Mutating a nanobody against a TACK group transcriptional regulator

The target is a transcriptional regulator from the TACK group, or possibly one domain of it: MDKDLTFFDSKGKFKILRILLKENEINISALLKRTKISYKFVERYLTELEKEGLIRQKRFGKIRIISLEDNKVTRILRDFFTELEDVEEENYIKGYA

The starting nanobody and first reference, numbered sequentially rather than by an antibody scheme, is: QVQLQESGGGLVQAGGSLRLSCAASGNISNIIAMGWYRQAPGKEREFVASIIGGDLTNYADSVKGRFTISRDNAKNTVYLQMNSLKPEDTAVYYCAVVGLGTNSPRPTYLYWGQGTQVTVSS

Modelled complex:
Amino acid sequence: MDKDLTFFDSKGKFKILRILLKENEINISALLKRTKISYKFVERYLTELEKEGLIRQKRFGKIRIISLEDNKVTRILRDFFTELEDVEEENYIKGYA
Amino acid sequence: QVQLQESGGGLVQAGGSLRLSCAASGNISNIIAMGWYRQAPGKEREFVASIIGGDLTNYADSVKGRFTISRDNAKNTVYLQMNSLKPEDTAVYYCAVVGLGTNSPRPTYLYWGQGTQVTVSS
């Protein structure tokens, strides 16, 4: 019950997911700049999200691209989260950061 | 694995109220979010409301101010309080739950209830 927030205990992981739910993909350099999360923690969060089936990573030459997976789960999460950016996105992120 | 049981649907006159419940049971390790969708005959399933974690709520524009989603902190149960019901709210209402699996790696899963009929008569 109170542990139903375990997925969101990681404020950085939540930031990354929200960006991808909104924008579908982002390169690693832009992700680091926008989230202001250290490379070490971003790598951990991306690994977790990939194992959870929520993202995938692609390399195009020297560029690494992070993309939202396209599946039933991510489509539902997009619905659940999209309305949040209209009302409390900034405050929610600050509260979890 | 995870089983969802909706209840609380039925027939009500316009302007009335209903309260839907969705109880999640089974092997539940982490629930990311819970929500409600609805589908009227011949129409696509549409988002109604969601609750993320224990308290972060979101609503479709068509139900804002009339519907309230909430969660029982002691249970994995989500509620949809539906007030000022209109004939246009007539639909089968489905509970949706996104959670993490218990096995490693822990992929996310999407679970759907079987639906509960809400009929609003004029």

All structures and the effects of all mutations are inferred by computation, not measured.

In round 1, consider I52V+L56F+L110K. Predicted affinity is sharply lowered relative to the reference. In the starting binder, Ile52 sits against the target's Phe8, Phe80, Phe81 and Leu84, Leu56 against its Leu84, and Leu110 against its Lys72 and Ile76. The variant cannot be placed reliably. A shorter side chain among the phenylalanines, or a positive charge beside target Lys72, could be responsible.

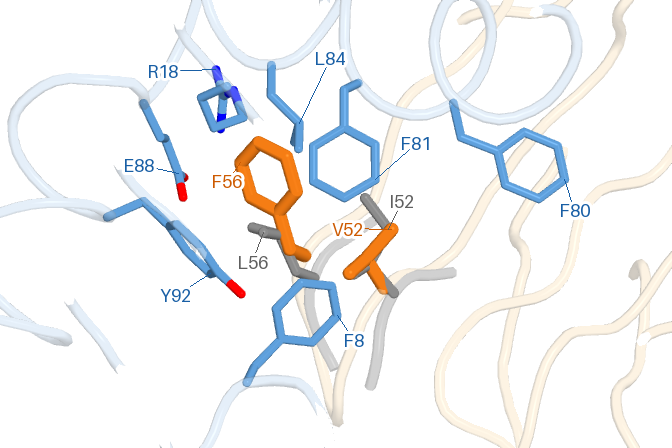
I52V+L56F overlaid on the reference pose near target Phe80, Phe81 and Leu84, with old side chains gray, new ones orange and target residues blue. These views use one predicted model apiece and draw its polar contacts as dashes; the text goes by what most predictions agree on, which may be fewer bonds.

For round 2's I32Y+S50R+L110I variant, predicted affinity falls steeply. Binder Ile32 normally touches target Phe7 and Phe8, while binder Ser50 lies against target Phe80 and hydrogen-bonds to its backbone. Arginine may not fit that close approach, though there is no dependable structure of the variant to check.

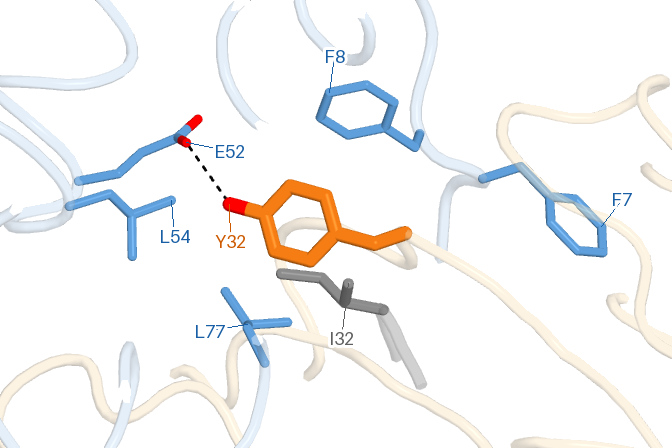
I32Y beside target Phe7, Phe8 and Leu77.

In round 3, the binder with S29P+I32F+T108W is predicted to outbind the reference, and replaces it. In CDR1, Phe32 reaches target Phe7, Phe14, Leu77 and Phe81, where isoleucine meets only Phe7 and Phe8. In CDR3, Trp108 gives up threonine's hydrogen bonds to target Glu52 but rests against that residue, keeps target Leu54 and Val73, and adds Phe7 and Leu77. Binder Pro29 makes no lasting contact. Broader hydrophobic coverage plausibly helps, but no single mutation can take the credit.

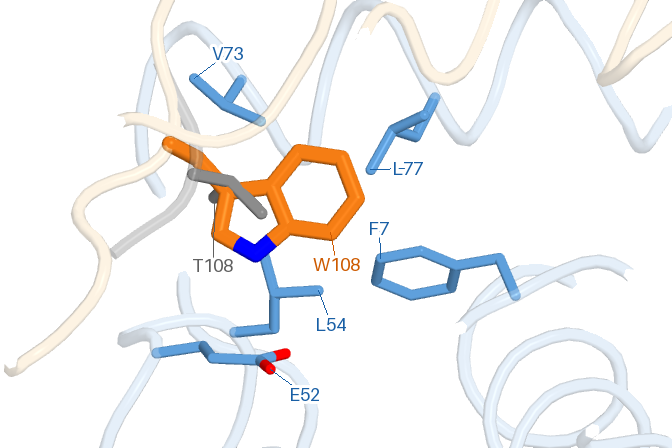
T108W among target Phe7, Glu52, Leu54, Val73 and Leu77.

Round 4 brings G54Y+N58V+G101S, which is predicted to bind about as well as the reference and is not kept. Binder Val58 loses asparagine's hydrogen bond to the target Phe80 backbone, while keeping its packing and adding target Glu83. Binder Tyr54 reaches target Leu5, and Ser101 in CDR3 stays unengaged. The hydrogen bond seems either dispensable or offset by the new contacts.

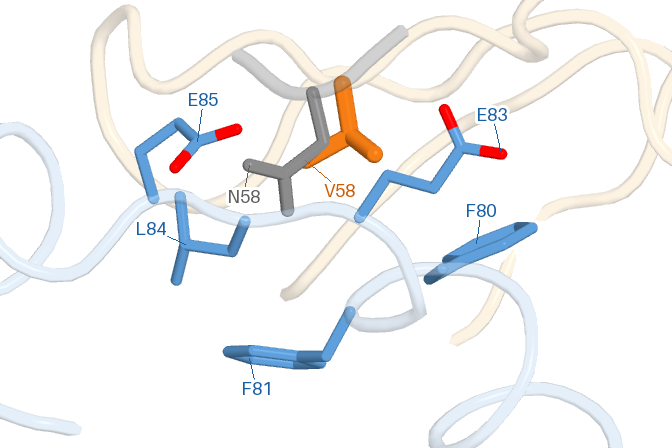
N58V beside target Phe80, Glu83 and Leu84.

For round 5, consider G35R+I52L+G54S. Predicted affinity is greatly lowered, and no trustworthy pose emerges. In the reference, binder Gly35 just grazes target Phe80, and binder Ile52 lies against Phe80 and Phe81. Glycine may leave room for the Phe80 ring that arginine would fill, and leucine's different branching may also fit poorly.

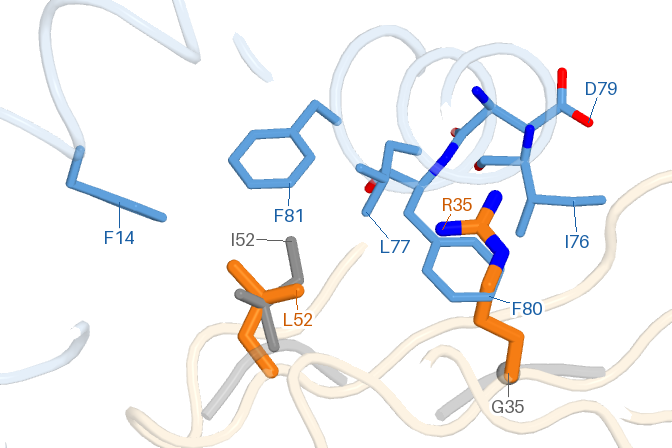
I52L+G35R overlaid on the reference pose near target Phe80 and Phe81.

With A33M+I52M+R106E in round 6, expected affinity drops far below the reference, leaving the pose uncertain. Binder Ala33 and Ile52 both contact target Phe80, so two long methionines could crowd it. Binder Arg106 brushes target Glu52, which a glutamate might repel.

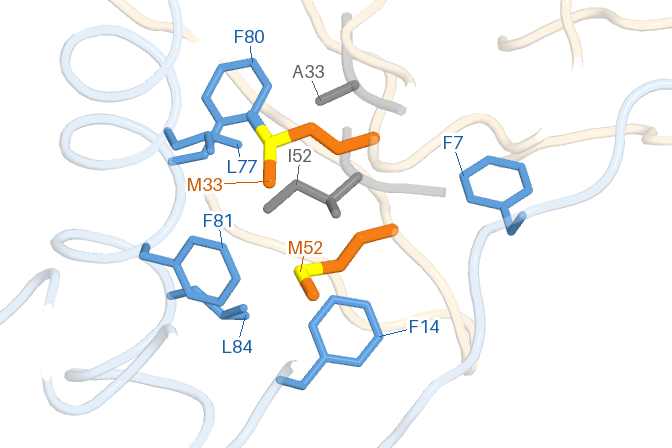
I52M+A33M around target Phe80 and Phe81.

In round 7, the binder with F32I+N58R+W108S roughly matches the reference in predicted affinity and is not adopted. The pose shifts, and binder Ile32 touches only target Phe8. Binder Ser108 recovers the hydrogen bonds to target Glu52, while binder Arg58 lies along target Phe81 and Glu83. The two aromatics are thus not indispensable, perhaps because polar contacts can compensate.

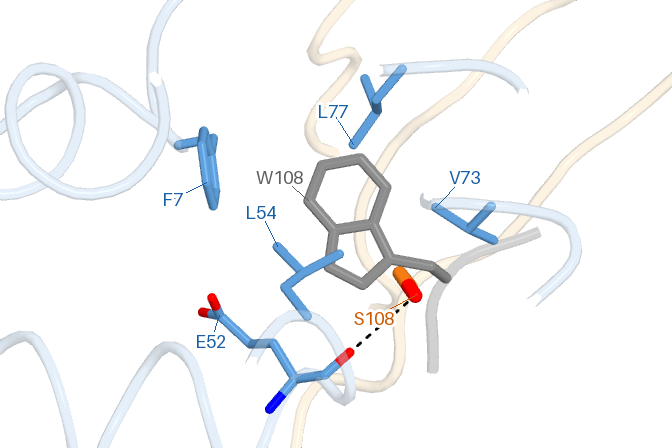
W108S beside target Glu52, Leu54 and Val73.

Round 8 brings G54Y+L100M, which is predicted to bind better and becomes the reference. Binder Met100 contacts target Phe8 in place of leucine's Phe7 and Glu52, while binder Tyr54 only skims target Thr6 and Phe7. Elsewhere in CDR3, Pro105 meets target Lys51 and Arg106 forms a salt bridge with target Glu52, although Val98 and Trp108 shed some packing. The benefit may come indirectly, from this resettling of the loop.

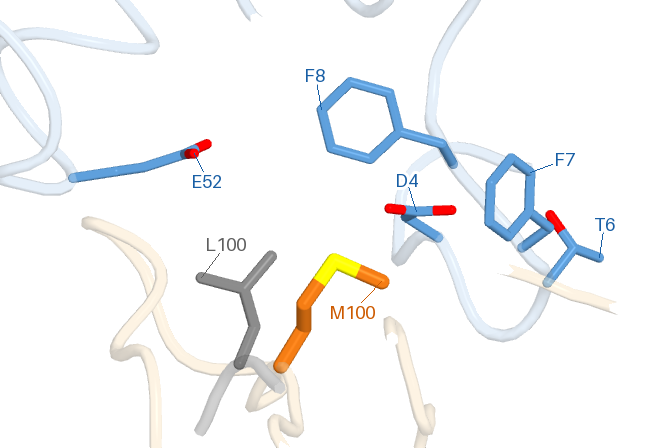
L100M near target Phe7, Phe8 and Glu52.

In round 9, consider G35A+N58D+V98A. Computed affinity is much lowered, with no reliable placement of the binder. In the reference, its Asn58 hydrogen-bonds to the target backbone at Phe80 and Leu84 and touches Glu83, so aspartate would bring two negative charges together. Trimming binder Val98 may also weaken packing against target Leu77, and even alanine at binder position 35 may crowd target Phe80.

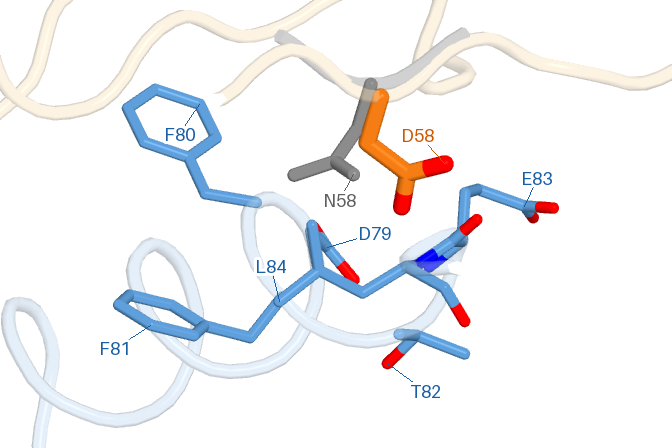
N58D overlaid on the reference pose near target Phe80, Glu83 and Leu84.

For round 10's G35Y+V98R+P105W variant, predicted affinity falls heavily. The original binder residues lie by target Phe80, Leu77 and Lys51, respectively. All three replacements are much larger, and arginine brings charge to a hydrophobic patch. Crowding and charge burial are reasonable guesses, since the new contacts cannot be established.

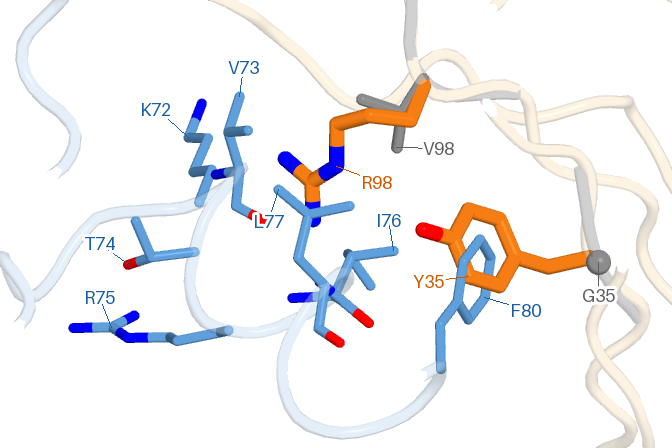
V98R+G35Y overlaid on the reference pose near target Ile76, Leu77 and Phe80.

In round 11, the binder with N58V+Y59A+G99A is expected to outbind the reference, and is carried forward. Its Val58 retains only target Leu84, giving up asparagine's backbone hydrogen bonds. Its Ala59 loses tyrosine's faint touch on target Glu83, and its position 99 has no stable contact before or after. These contacts do not explain the gain, and N58V also appears in the neutral round 4.

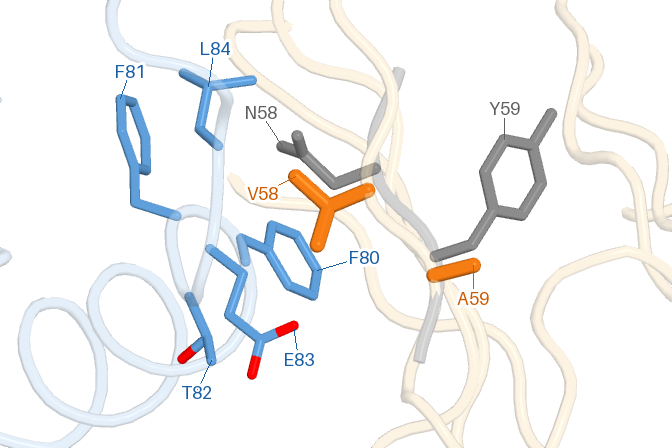
N58V+Y59A beside target Phe80, Glu83 and Leu84.

Round 12 brings F32H+I52L+L110I, which is predicted to bind far worse. Binder Phe32 by now contacts target Phe7, Phe8, Phe14, Leu77 and Phe81, whereas the smaller, more polar histidine hardly reaches Phe7. As the pose moves, binder Leu52 loses target Phe14, and binder Ile110 adds target Val73. Withdrawal from the phenylalanine cluster is a likely cause.

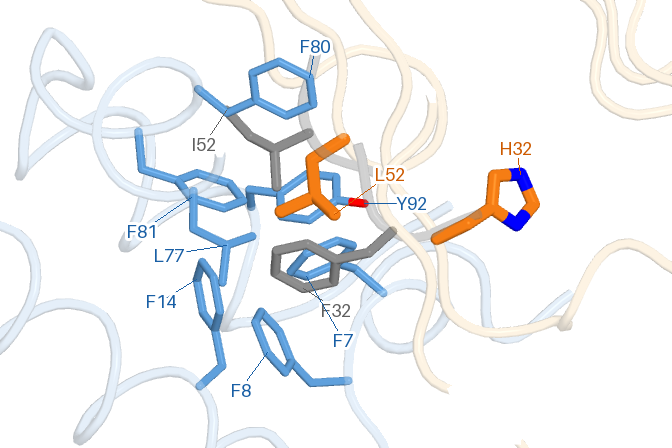
I52L+F32H among target Phe7, Phe8, Phe14 and Phe81.

For round 13, consider A33F+I52V+L110A. Modelled affinity is lowered by a wide margin. Binder Phe33 reaches target Ile76 as well as Phe80, but the pose changes and the framework's Tyr37 and Phe47 both lose Phe80. Binder Val52 exchanges target Phe7, Phe14 and Phe81 for Phe80, and binder Ala110 loses target Ile76. The added ring appears to displace existing packing, though the two truncations could matter as much.

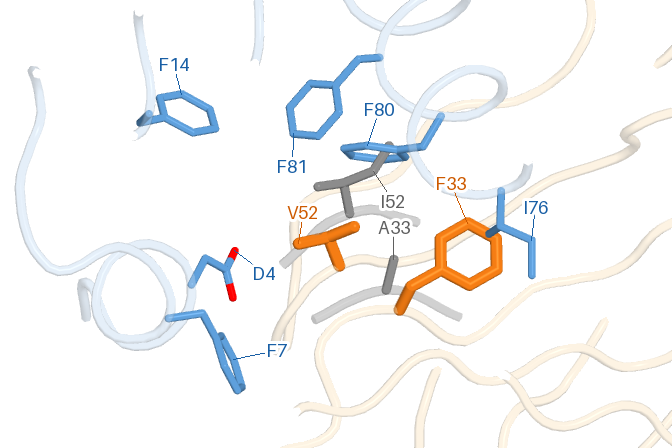
I52V+A33F near target Ile76, Phe80 and Phe81.

With I52V+G53R in round 14, predicted affinity falls. In a shifted pose, binder Val52 touches target Phe80 and Phe81 but no longer Phe7 or Phe14, and binder Leu56 also loses Phe14. Binder Arg53 leans on target Phe7, and binder Ile31 gains a backbone hydrogen bond with target Thr6. Such additions apparently do not repay the lost hydrophobic packing.

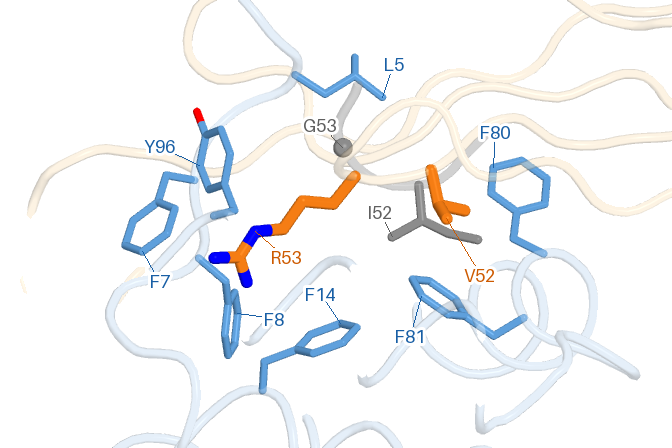
I52V+G53R near target Phe7, Phe14, Phe80 and Phe81.

In round 15, the binder with G53E+L56K is predicted to underperform the reference. Its Leu56 contacts target Phe14 and Glu88, whereas lysine merely grazes target Leu84. Binder Glu53 meets target Phe7, but the neighbouring Ile52 loses target Phe7 and Phe14, and binder Arg106 loses its salt bridge to target Glu52. Charged residues in this stretch of CDR2 seem ill suited to the aromatic surface opposite.

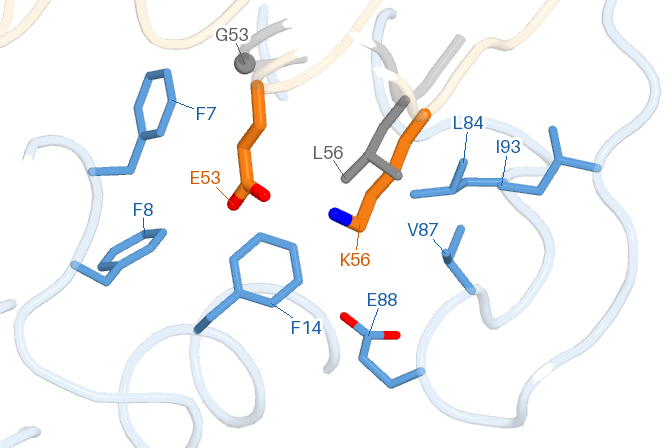
L56K+G53E near target Phe7, Phe14, Leu84 and Glu88.

Round 16 brings F32M+V98D+W108Y, which is predicted to bind much worse and yields no credible pose. Binder Val98 sits against target Ile76 and Leu77, where burying an aspartate should be costly. The other mutations replace two broadly packed binder aromatics, but round 7 tolerates losing both in another combination, so their share is unclear.

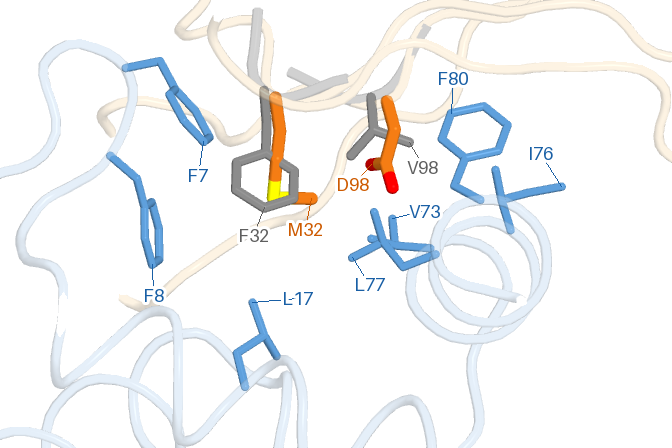
F32M+V98D overlaid on the reference pose near target Phe7, Ile76 and Leu77.

The best design is that of round 11, which carries S29P+I32F+G54Y+N58V+Y59A+G99A+L100M+T108W and is predicted to bind far better than the start: QVQLQESGGGLVQAGGSLRLSCAASGNIPNIFAMGWYRQAPGKEREFVASIIGYDLTVAADSVKGRFTISRDNAKNTVYLQMNSLKPEDTAVYYCAVVAMGTNSPRPWYLYWGQGTQVTVSS

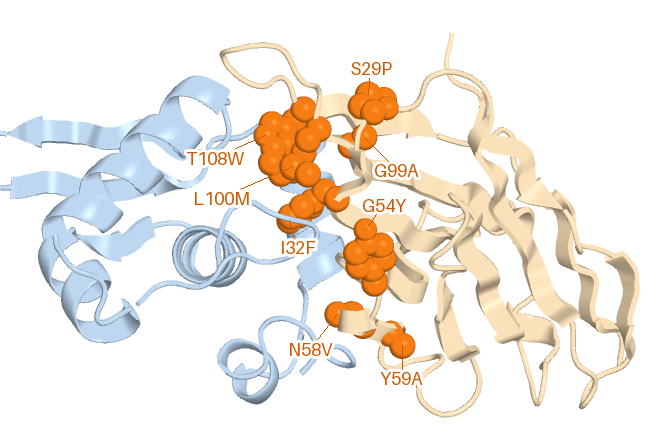
The whole final complex, with the target pale blue, the binder pale orange and side chains that differ from the start as orange spheres.

The predictions favor a binder that covers the target's hydrophobic surface closely without crowding it. Against the cluster of target Phe7, Phe8, Phe14 and Phe81, the best arrangement uses binder Phe32 and Ile52, supported by Tyr54, Leu56 and Met100. Against target Leu54, Val73, Ile76 and Leu77, it uses the hydrophobic binder residues Val98, Trp108, Leu110 and Trp112. Around target Phe80, the predictions favor keeping binder Ala33, Gly35 and Ser50 small, alongside the framework rings of Tyr37 and Phe47.

Polar contacts complete the modelled interface. Binder Tyr37, Ser50 and Trp108 hydrogen-bond to target Asp79, the Phe80 backbone and Glu52, respectively. Binder Arg106 forms salt bridges with target Asp9 and Glu52, as binder Lys64 does with target Glu83. Binder position 58 is fairly permissive, accepting asparagine, valine or arginine.

The predictions disfavor replacing binder Ile52 or Leu110, even conservatively, enlarging positions 33, 35 or 50, charging 53, 56 or 98, and placing an acid at 58 or 106. Because these mutations always come in combinations, each warning is an inference rather than an isolated effect.